# Antibody design against an *Orbilia* cryptic loci regulator 2 N-terminal domain-containing protein

A phenylalanine on a helix, directly after two glutamates, was the most distinctive feature of this site: a greasy ring beside two negative charges. Next to it ran a loop of glycine, phenylalanine, histidine and glycine. Another helix nearby offered an isoleucine, an arginine and a glutamine. A binder here had to satisfy both oily and charged neighbors.

The target was the cryptic loci regulator 2 N-terminal domain-containing protein from *Orbilia*, possibly one domain of it. The binder was an antibody Fv, a heavy-chain and a light-chain variable domain. Structures and outcomes alike were computed, not measured: each verdict came from how a model rated the interface.

Target sequence: MEPPPIFSADATVAFLSGKTRRVLTLQLPSLETSSDSFPTNIKDPQKSLKPGEKIDWFLRDDSTAVNIYRAKLGDLIAEEFGFHGTEDWMLRDLPTGYAIFTSQKGTVDDKGKLVIERQDSYLYGHQSGARYRSPKEFLPHVASIIRQNEGSLRYARSVLFV

Starting design, the first reference: VH: EVQLQQSGAELVRAGSSVKMSCKASGYTFTSYLINWVKQRPGQGLEWIGYINPRFLGIKYNEKFKGKTTLTVDKSSSTAYMQLRSLTSEDSAVYFCARRSMSLLSQALDYWGQGTTLTVSS VL: DIQMTQTTSSLSASLGDRVTISCRASQDVYNAVNWYQQKPDGTVSLLIYYTNKLHSGVPSRFSGSGSGTDYSLTISNLEQEDIATYFCQQEMYGKYTFGGGTKLEIK

Here is the predicted structure of the unmutated complex.
Amino acid sequence: MEPPPIFSADATVAFLSGKTRRVLTLQLPSLETSSDSFPTNIKDPQKSLKPGEKIDWFLRDDSTAVNIYRAKLGDLIAEEFGFHGTEDWMLRDLPTGYAIFTSQKGTVDDKGKLVIERQDSYLYGHQSGARYRSPKEFLPHVASIIRQNEGSLRYARSVLFV
Amino acid sequence: EVQLQQSGAELVRAGSSVKMSCKASGYTFTSYLINWVKQRPGQGLEWIGYINPRFLGIKYNEKFKGKTTLTVDKSSSTAYMQLRSLTSEDSAVYFCARRSMSLLSQALDYWGQGTTLTVSS
Amino acid sequence: DIQMTQTTSSLSASLGDRVTISCRASQDVYNAVNWYQQKPDGTVSLLIYYTNKLHSGVPSRFSGSGSGTDYSLTISNLEQEDIATYFCQQEMYGKYTFGGGTKLEIK
Repeated sequence: MEPPPIFSADATVAFLSGKTRRVLTLQLPSLETSSDSFPTNIKDPQKSLKPGEKIDWFLRDDSTAVNIYRAKLGDLIAEEFGFHGTEDWMLRDLPTGYAIFTSQKGTVDDKGKLVIERQDSYLYGHQSGARYRSPKEFLPHVASIIRQNEGSLRYARSVLFV
Repeated sequence: EVQLQQSGAELVRAGSSVKMSCKASGYTFTSYLINWVKQRPGQGLEWIGYINPRFLGIKYNEKFKGKTTLTVDKSSSTAYMQLRSLTSEDSAVYFCARRSMSLLSQALDYWGQGTTLTVSS
Repeated sequence: DIQMTQTTSSLSASLGDRVTISCRASQDVYNAVNWYQQKPDGTVSLLIYYTNKLHSGVPSRFSGSGSGTDYSLTISNLEQEDIATYFCQQEMYGKYTFGGGTKLEIK
């Protein structure tokens, strides 16, 4: 039995930004992942907010943050391995065992509306507990994992170069 | 029997432009990147950039951006490199080299014989 | 940019010797290091890719090793045809950087 493909470019997906993107399917082994460093102060959707209250919490896998990561990382991987061209790319999914946490800090105004004063997104999941602020910071690690799994990659290559 | 056959030596005046070629044979041209590498006399190797003949993506070393234009002709399996505004610093041997699109390695697995460029004042 | 340093620019050895050529990256390159041979006539060939994998047709007396920032090429049982200059190269961030080369001569 051949291992499942690490890469495939089998579908075009319309993205929220109005761009058509080729989809990379990336199936990395989860042997070097850990959730031990995941933030624990996650936004409680049931919590009532009071005027003047300061907030400092995380959102897990905010769809906008995840989609930005998938798009940027997809493009970076395509460039790293020479697939880039006139078309943009995105990952189908974040690598298994990784998640995006978005730090939000802000204040609830006099009308009870939350005003976000600072927001930062990070990728978590590395076994060491490292977090990555940008897809570019993560690229060397994911590229190394891809390279280390060459035996599992031969199927994906054949799909990309029909 | 992969082969990259490069065009012949060039002697050109400073300030002019030159376009050299790299004709590929023995493999599917659009399945591999073509890279270009510079070697000045008695010096090491310096990467110029690559072009993807299938997706038409180009990446340049920043030192050569603006100096260099990379193109391909799929029908003749030929890659081209143009150098503009030539100076004596451009006198060198220029290699084309093929890159496997293998995800494990991006090594330059086959090289052309090189094209010698001499820029005269 | 990532720098690749080959501190030994020239190396002399005898036929049959075991020779090791070193290459240091300015930062971790995650084993994405290749080795090339340039013969005296200018011909360039790939020897080793991804730290330690032999390119097709390369004699088994060539081997590679390393991790992190430190990499090496070893030639066992040196032969006359191994007179050449050897270059290491890294491929991170879609950019290629070569070491300065190590010229191997036979005593």

Residues are numbered sequentially along each chain. The model could not place the starting design on the target with confidence, so its contacts were unknown. Each candidate carried one mutation and was compared with the reference, the best design so far.

## Heavy-chain valine in place of Gly57

Summary for valine in place of heavy-chain Gly57: a predicted setback. The reference was kept. Position 57 lies in CDR-H2, and neither version was placed reliably, so no contact accounts for the result. Glycine is the smallest and most flexible residue; the added bulk and stiffness of valine may have suited the loop poorly.

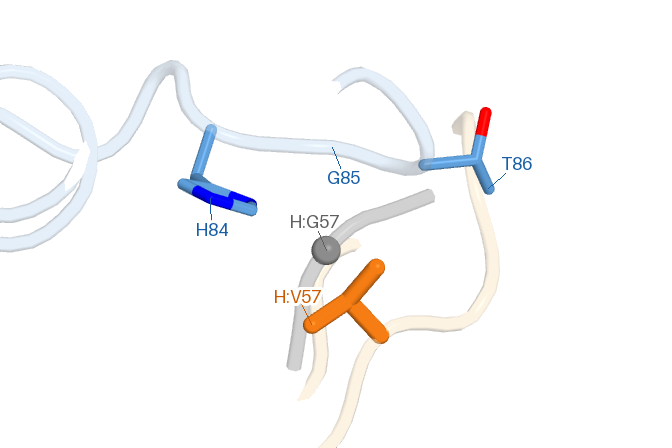
Close-up of valine in place of heavy-chain Gly57, with the old side chain gray, the new one orange, and target residues His84, Gly85 and Thr86 blue. Here and below, any dashes link polar atoms that lie close in one sampled model; the text counts only contacts that most of the models share.

## Heavy-chain aspartate in place of Leu33

Applied to this binder, aspartate in place of heavy-chain Leu33 was predicted to be detrimental to binding the target, and the reference stayed as it was. Leu33 sits in CDR-H1. No dependable contacts were available before or after the mutation. The swap exchanged an oily side chain for a negatively charged one, which probably cost favorable hydrophobic character at this position.

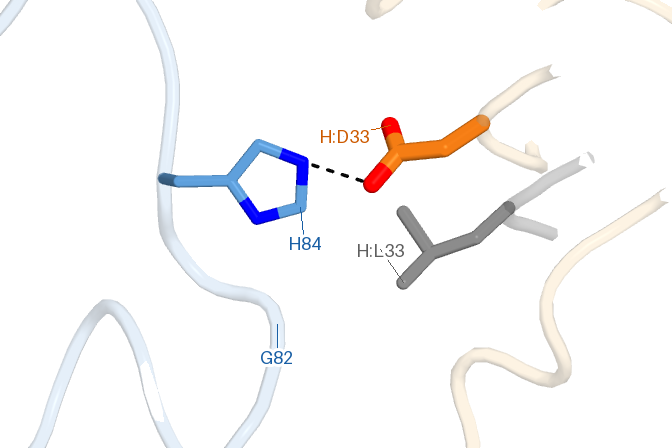
Close-up of aspartate in place of heavy-chain Leu33, with target residues Gly82 and His84.

## Heavy-chain valine in place of Met101

Of the two, the reference and the variant with valine in place of heavy-chain Met101, the better predicted binder was neither. The reference was retained. Met101 belongs to CDR-H3, and its surroundings could not be read from either model. Both side chains are hydrophobic, which may be why the exchange made so little difference.

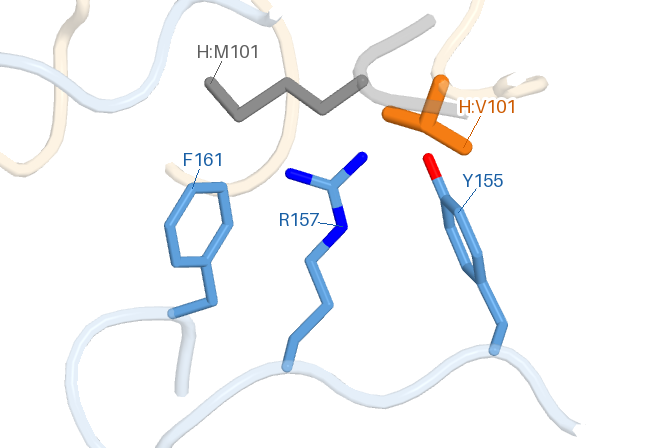
Close-up of valine in place of heavy-chain Met101, with target residues Tyr155, Arg157 and Phe161.

## Light-chain glutamate in place of Gly94

The predicted effect on binding of glutamate in place of light-chain Gly94 was detrimental, so the reference did not change. Gly94 is in CDR-L3. The mutation put a long, negatively charged side chain where there had been none. With no trustworthy placement for either version, the contacts leave the loss unexplained.

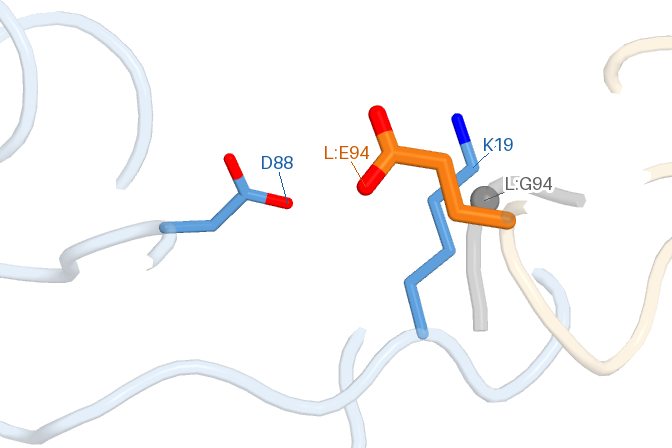
Close-up of glutamate in place of light-chain Gly94, with the old binder laid onto the new pose and target residues Lys19 and Asp88 shown.

## Heavy-chain aspartate in place of Ser100

Summary for aspartate in place of heavy-chain Ser100: a neutral change, as far as the model could tell. The reference was kept. Ser100 lies in CDR-H3, next to Arg99. The mutation replaced a small polar residue with a charged one, but neither version had reliable contacts. The new charge apparently found no partner that mattered to the prediction.

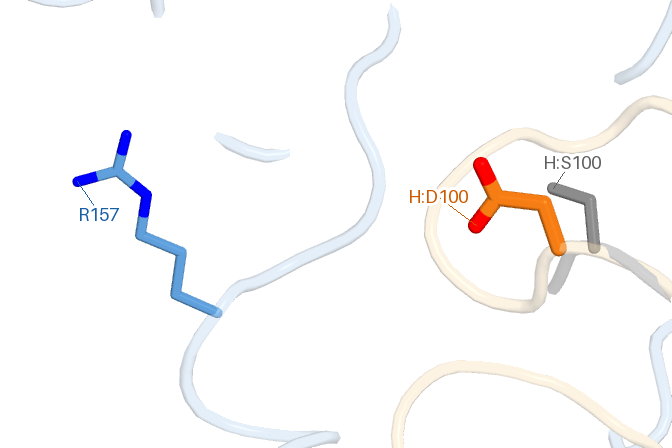
Close-up of aspartate in place of heavy-chain Ser100, with target residue Arg157.

## Heavy-chain phenylalanine in place of Leu33

Applied to this binder, phenylalanine in place of heavy-chain Leu33 was predicted to be detrimental to binding the target. The reference, with leucine in CDR-H1, was carried forward. Contacts were again unresolved on both sides of the comparison. Phenylalanine is as oily as leucine but larger and flat, so its size or shape may have been the problem. Together with the aspartate candidate, this hints that both the greasiness and the modest size of leucine were useful.

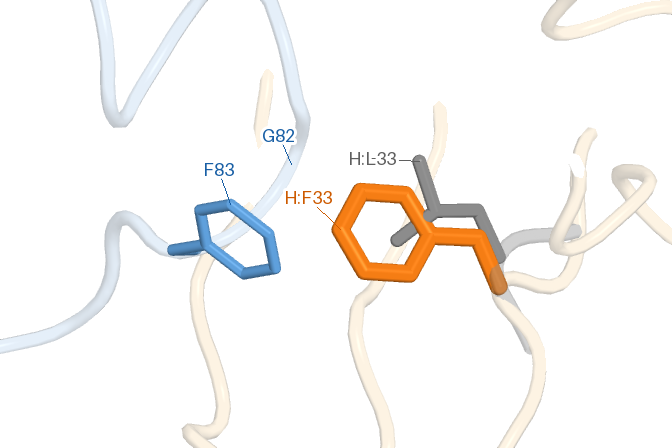
Close-up of phenylalanine in place of heavy-chain Leu33, with target residues Gly82 and Phe83.

## Heavy-chain alanine in place of Leu56

Of the two, the reference and the variant with alanine in place of heavy-chain Leu56, neither was predicted to bind the target better, and the reference remained. Leu56 sits in CDR-H2. Alanine trimmed away most of its hydrophobic side chain at no visible cost. Although no contacts could be assigned, the result suggests that the bulk of this leucine contributed little.

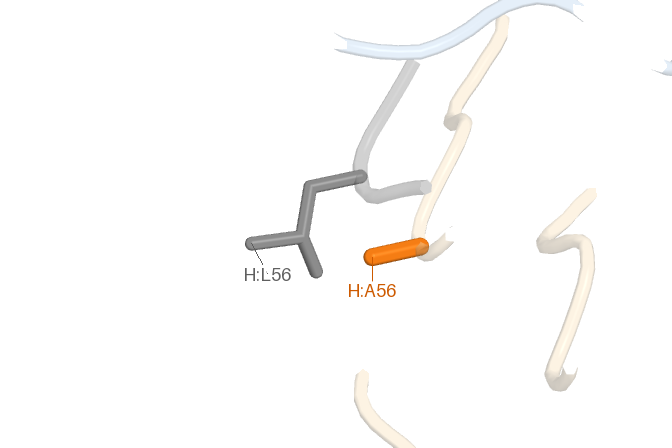
Close-up of alanine in place of heavy-chain Leu56, with no target residue close enough to be drawn.

## Heavy-chain phenylalanine in place of Tyr50

The predicted effect on binding of phenylalanine in place of heavy-chain Tyr50 was detrimental. The reference was left unchanged. Position 50 is in CDR-H2, and the mutation kept the aromatic ring while removing only its hydroxyl group. Neither model gave contacts worth relying on, but the chemistry points to a useful polar role for that hydroxyl.

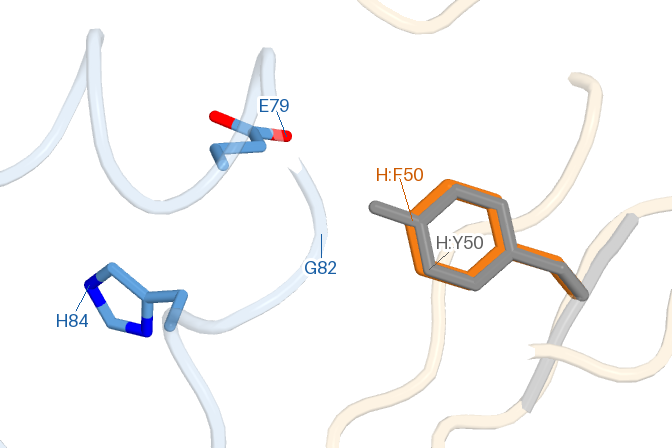
Close-up of phenylalanine in place of heavy-chain Tyr50, with target residues Glu79, Gly82 and His84.

## Heavy-chain tyrosine in place of Arg54

Summary for tyrosine in place of heavy-chain Arg54: a predicted improvement. This candidate became the new reference. Arg54, in CDR-H2, had no dependable contacts, whereas the new Tyr54 was modelled lying against the target's Arg157. Arginine would have brought a second positive charge to that neighborhood; tyrosine brought a neutral aromatic surface instead, a plausible reason for the gain.

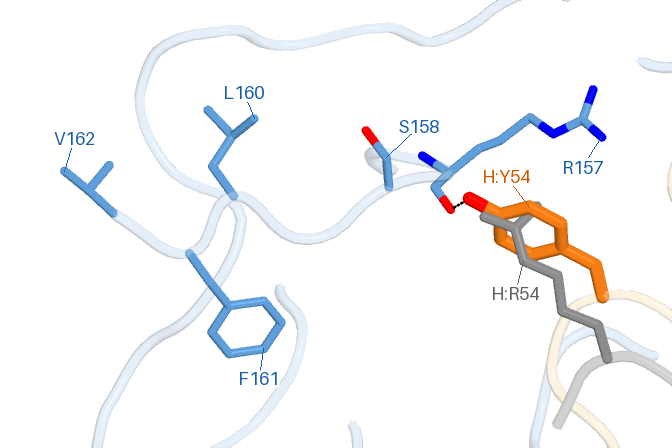
Close-up of tyrosine in place of heavy-chain Arg54, with target residues Arg157, Ser158, Leu160, Phe161 and Val162.

## Light-chain glutamate in place of Tyr93

Applied to this binder, glutamate in place of light-chain Tyr93 was predicted to be detrimental to binding the target. The reference, now carrying heavy-chain Tyr54, was kept. In it, Tyr93 of CDR-L3 rested against the target's Leu139 and Pro140, while its backbone formed a hydrogen bond to Glu80. With glutamate, no reliable placement remained. A charged side chain is probably a poor substitute for an aromatic one beside leucine and proline.

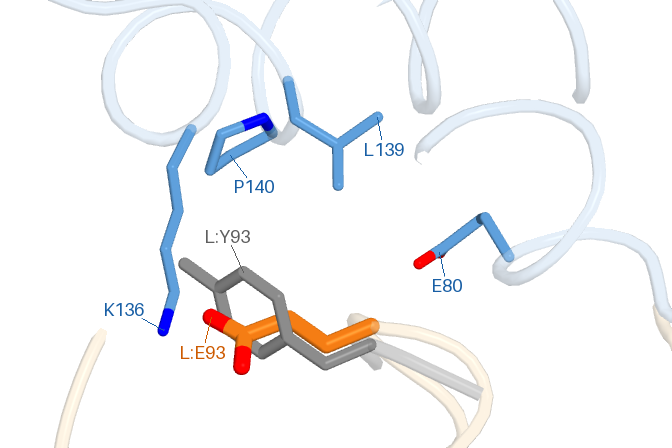
Close-up of glutamate in place of light-chain Tyr93, with target residues Glu80, Lys136, Leu139 and Pro140.

## Light-chain glutamine in place of Tyr50

Of the two, the reference and the variant with glutamine in place of light-chain Tyr50, the better predicted binder was the reference, which was therefore retained. Tyr50, in CDR-L2, lay against the target's Arg147 and Gln148 and made a hydrogen bond to Gln148. Glutamine made only marginal contact with Arg147 and Glu150. Elsewhere, the backbone of heavy-chain Ile58 picked up a hydrogen bond to His84, which evidently did not compensate. Glutamine is polar but has no aromatic ring, and that missing surface may explain the loss.

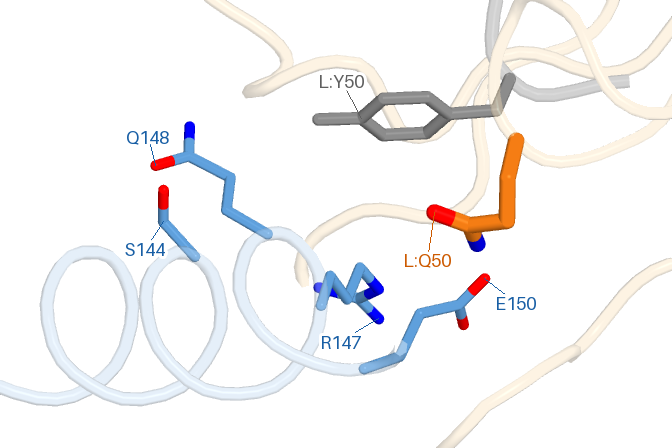
Close-up of glutamine in place of light-chain Tyr50, with target residues Ser144, Arg147, Gln148 and Glu150.

## Heavy-chain tryptophan in place of Tyr50

The predicted effect on binding of tryptophan in place of heavy-chain Tyr50 was strongly detrimental, and the reference went forward unchanged. Its Tyr50 side chain formed hydrogen bonds to the backbone of Glu79 and to His84, and also lay against Gly82 and His84. The tryptophan version could not be placed with confidence. Like phenylalanine, tryptophan is aromatic but lacks tyrosine's hydroxyl, so losing that group is a likely contributor to both results.

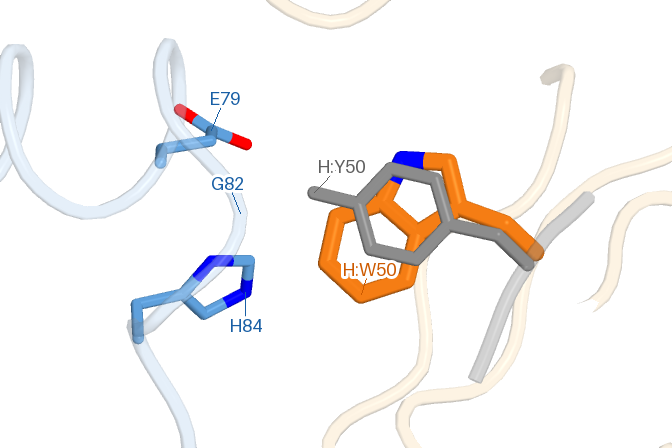
Close-up of tryptophan in place of heavy-chain Tyr50, with target residues Glu79, Gly82 and His84.

## Heavy-chain phenylalanine in place of Arg99

Summary for phenylalanine in place of heavy-chain Arg99: a large predicted setback. The reference was kept. In CDR-H3, the Arg99 side chain had formed a hydrogen bond to the backbone of the target's Glu80. The phenylalanine version had no dependable pose. Its side chain cannot form such a hydrogen bond and carries no charge, which probably made it a poor replacement next to the glutamates.

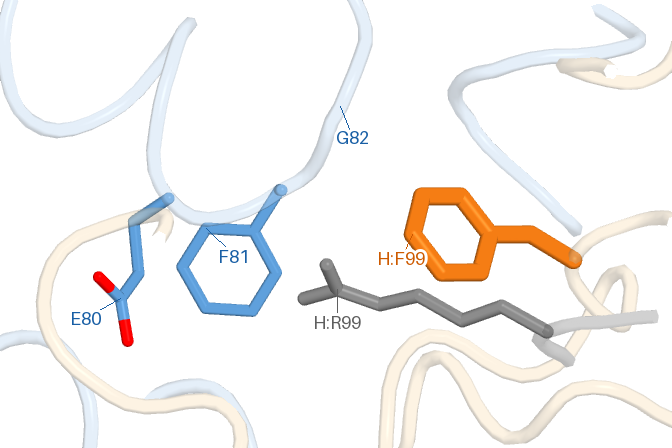
Close-up of phenylalanine in place of heavy-chain Arg99, with target residues Glu80, Phe81 and Gly82.

## Heavy-chain serine in place of Leu103

Applied to this binder, serine in place of heavy-chain Leu103 was predicted to be highly beneficial for binding the target, and the candidate became the reference. Leu103, in CDR-H3, had lain against Phe81, Ile146 and Leu153. Serine gave up those contacts and only grazed Gly151, but the whole pose shifted. The neighboring heavy-chain Leu104 now covered Phe81 and Ile146, and light-chain Tyr50 gained a hydrogen bond to Ser144, while light-chain Tyr30 lost its contact with Ser144. The smaller side chain may have made room for Leu104 to take over the oily patch.

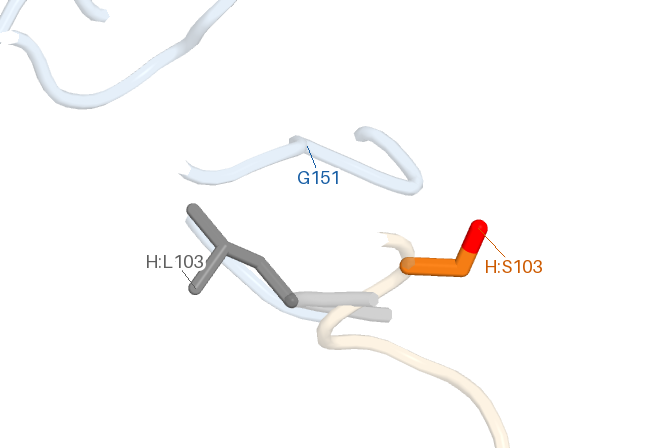
Close-up of serine in place of heavy-chain Leu103, with the old binder laid onto the new pose and target residue Gly151 shown.

## The best design

The best design overall combined two mutations, tyrosine in place of heavy-chain Arg54 and serine in place of heavy-chain Leu103. It was predicted to bind far better than the starting design, through an interface modelled with moderate confidence.

Final design: VH: EVQLQQSGAELVRAGSSVKMSCKASGYTFTSYLINWVKQRPGQGLEWIGYINPYFLGIKYNEKFKGKTTLTVDKSSSTAYMQLRSLTSEDSAVYFCARRSMSSLSQALDYWGQGTTLTVSS VL: DIQMTQTTSSLSASLGDRVTISCRASQDVYNAVNWYQQKPDGTVSLLIYYTNKLHSGVPSRFSGSGSGTDYSLTISNLEQEDIATYFCQQEMYGKYTFGGGTKLEIK

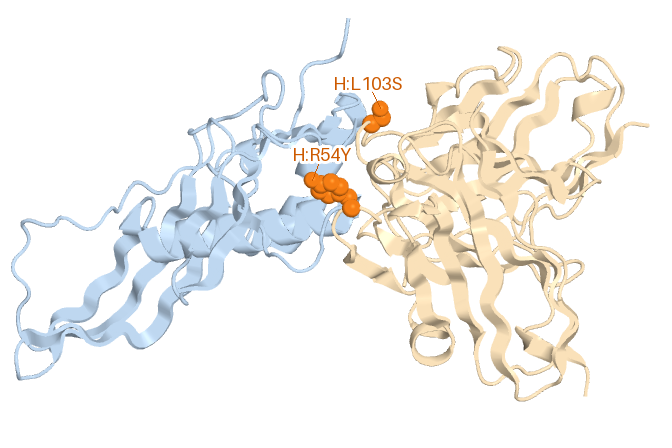
The whole final complex, with the target pale blue, the binder pale orange, and the side chains that differ from the start shown as orange spheres.

## What this target wants from a binder

The predictions favor a compact hydrophobic residue from CDR-H3 over the target's oily patch. In the final model, heavy-chain Leu104 covers Phe7, Phe81 and Ile146, and a small serine at position 103 accompanies it. Nearby, heavy-chain Phe55 meets Phe83 and Trp89, and Met101 also touches Phe83, though valine at 101 did about as well in the starting design.

At heavy-chain position 50, they favor tyrosine, which combines a ring against Gly82 with a hydrogen bond to His84. Phenylalanine and tryptophan both fared worse. Leucine is the best choice tried at heavy-chain position 33, where it meets Gly82; aspartate and phenylalanine both lost ground. At position 54, tyrosine is favored over arginine, and in the final model it lies against Leu160.

On the light chain, tyrosine is favored at position 50, near Ser144, Arg147 and Gln148, and at position 93, against Leu139 and Pro140. Glycine is favored over glutamate at position 94, where its backbone forms a hydrogen bond to Glu80.

Charges should be matched to their neighbors. Heavy-chain Lys59 pairs with Glu79, light-chain Lys53 with Glu150, and light-chain Glu91 with Arg147. Heavy-chain Arg99 is less settled: phenylalanine there was much worse in the earlier reference, yet in the final pose the arginine sits close to the like-charged Arg147. Other replacements at that position remain untried.

The predictions advise against putting acidic side chains at light-chain positions 93 and 94 or heavy-chain position 33, and against adding bulk at heavy-chain Gly57. Many of these comparisons were made before the pose shifted, and several had no reliable contacts behind them, so they are best treated as leads to test again.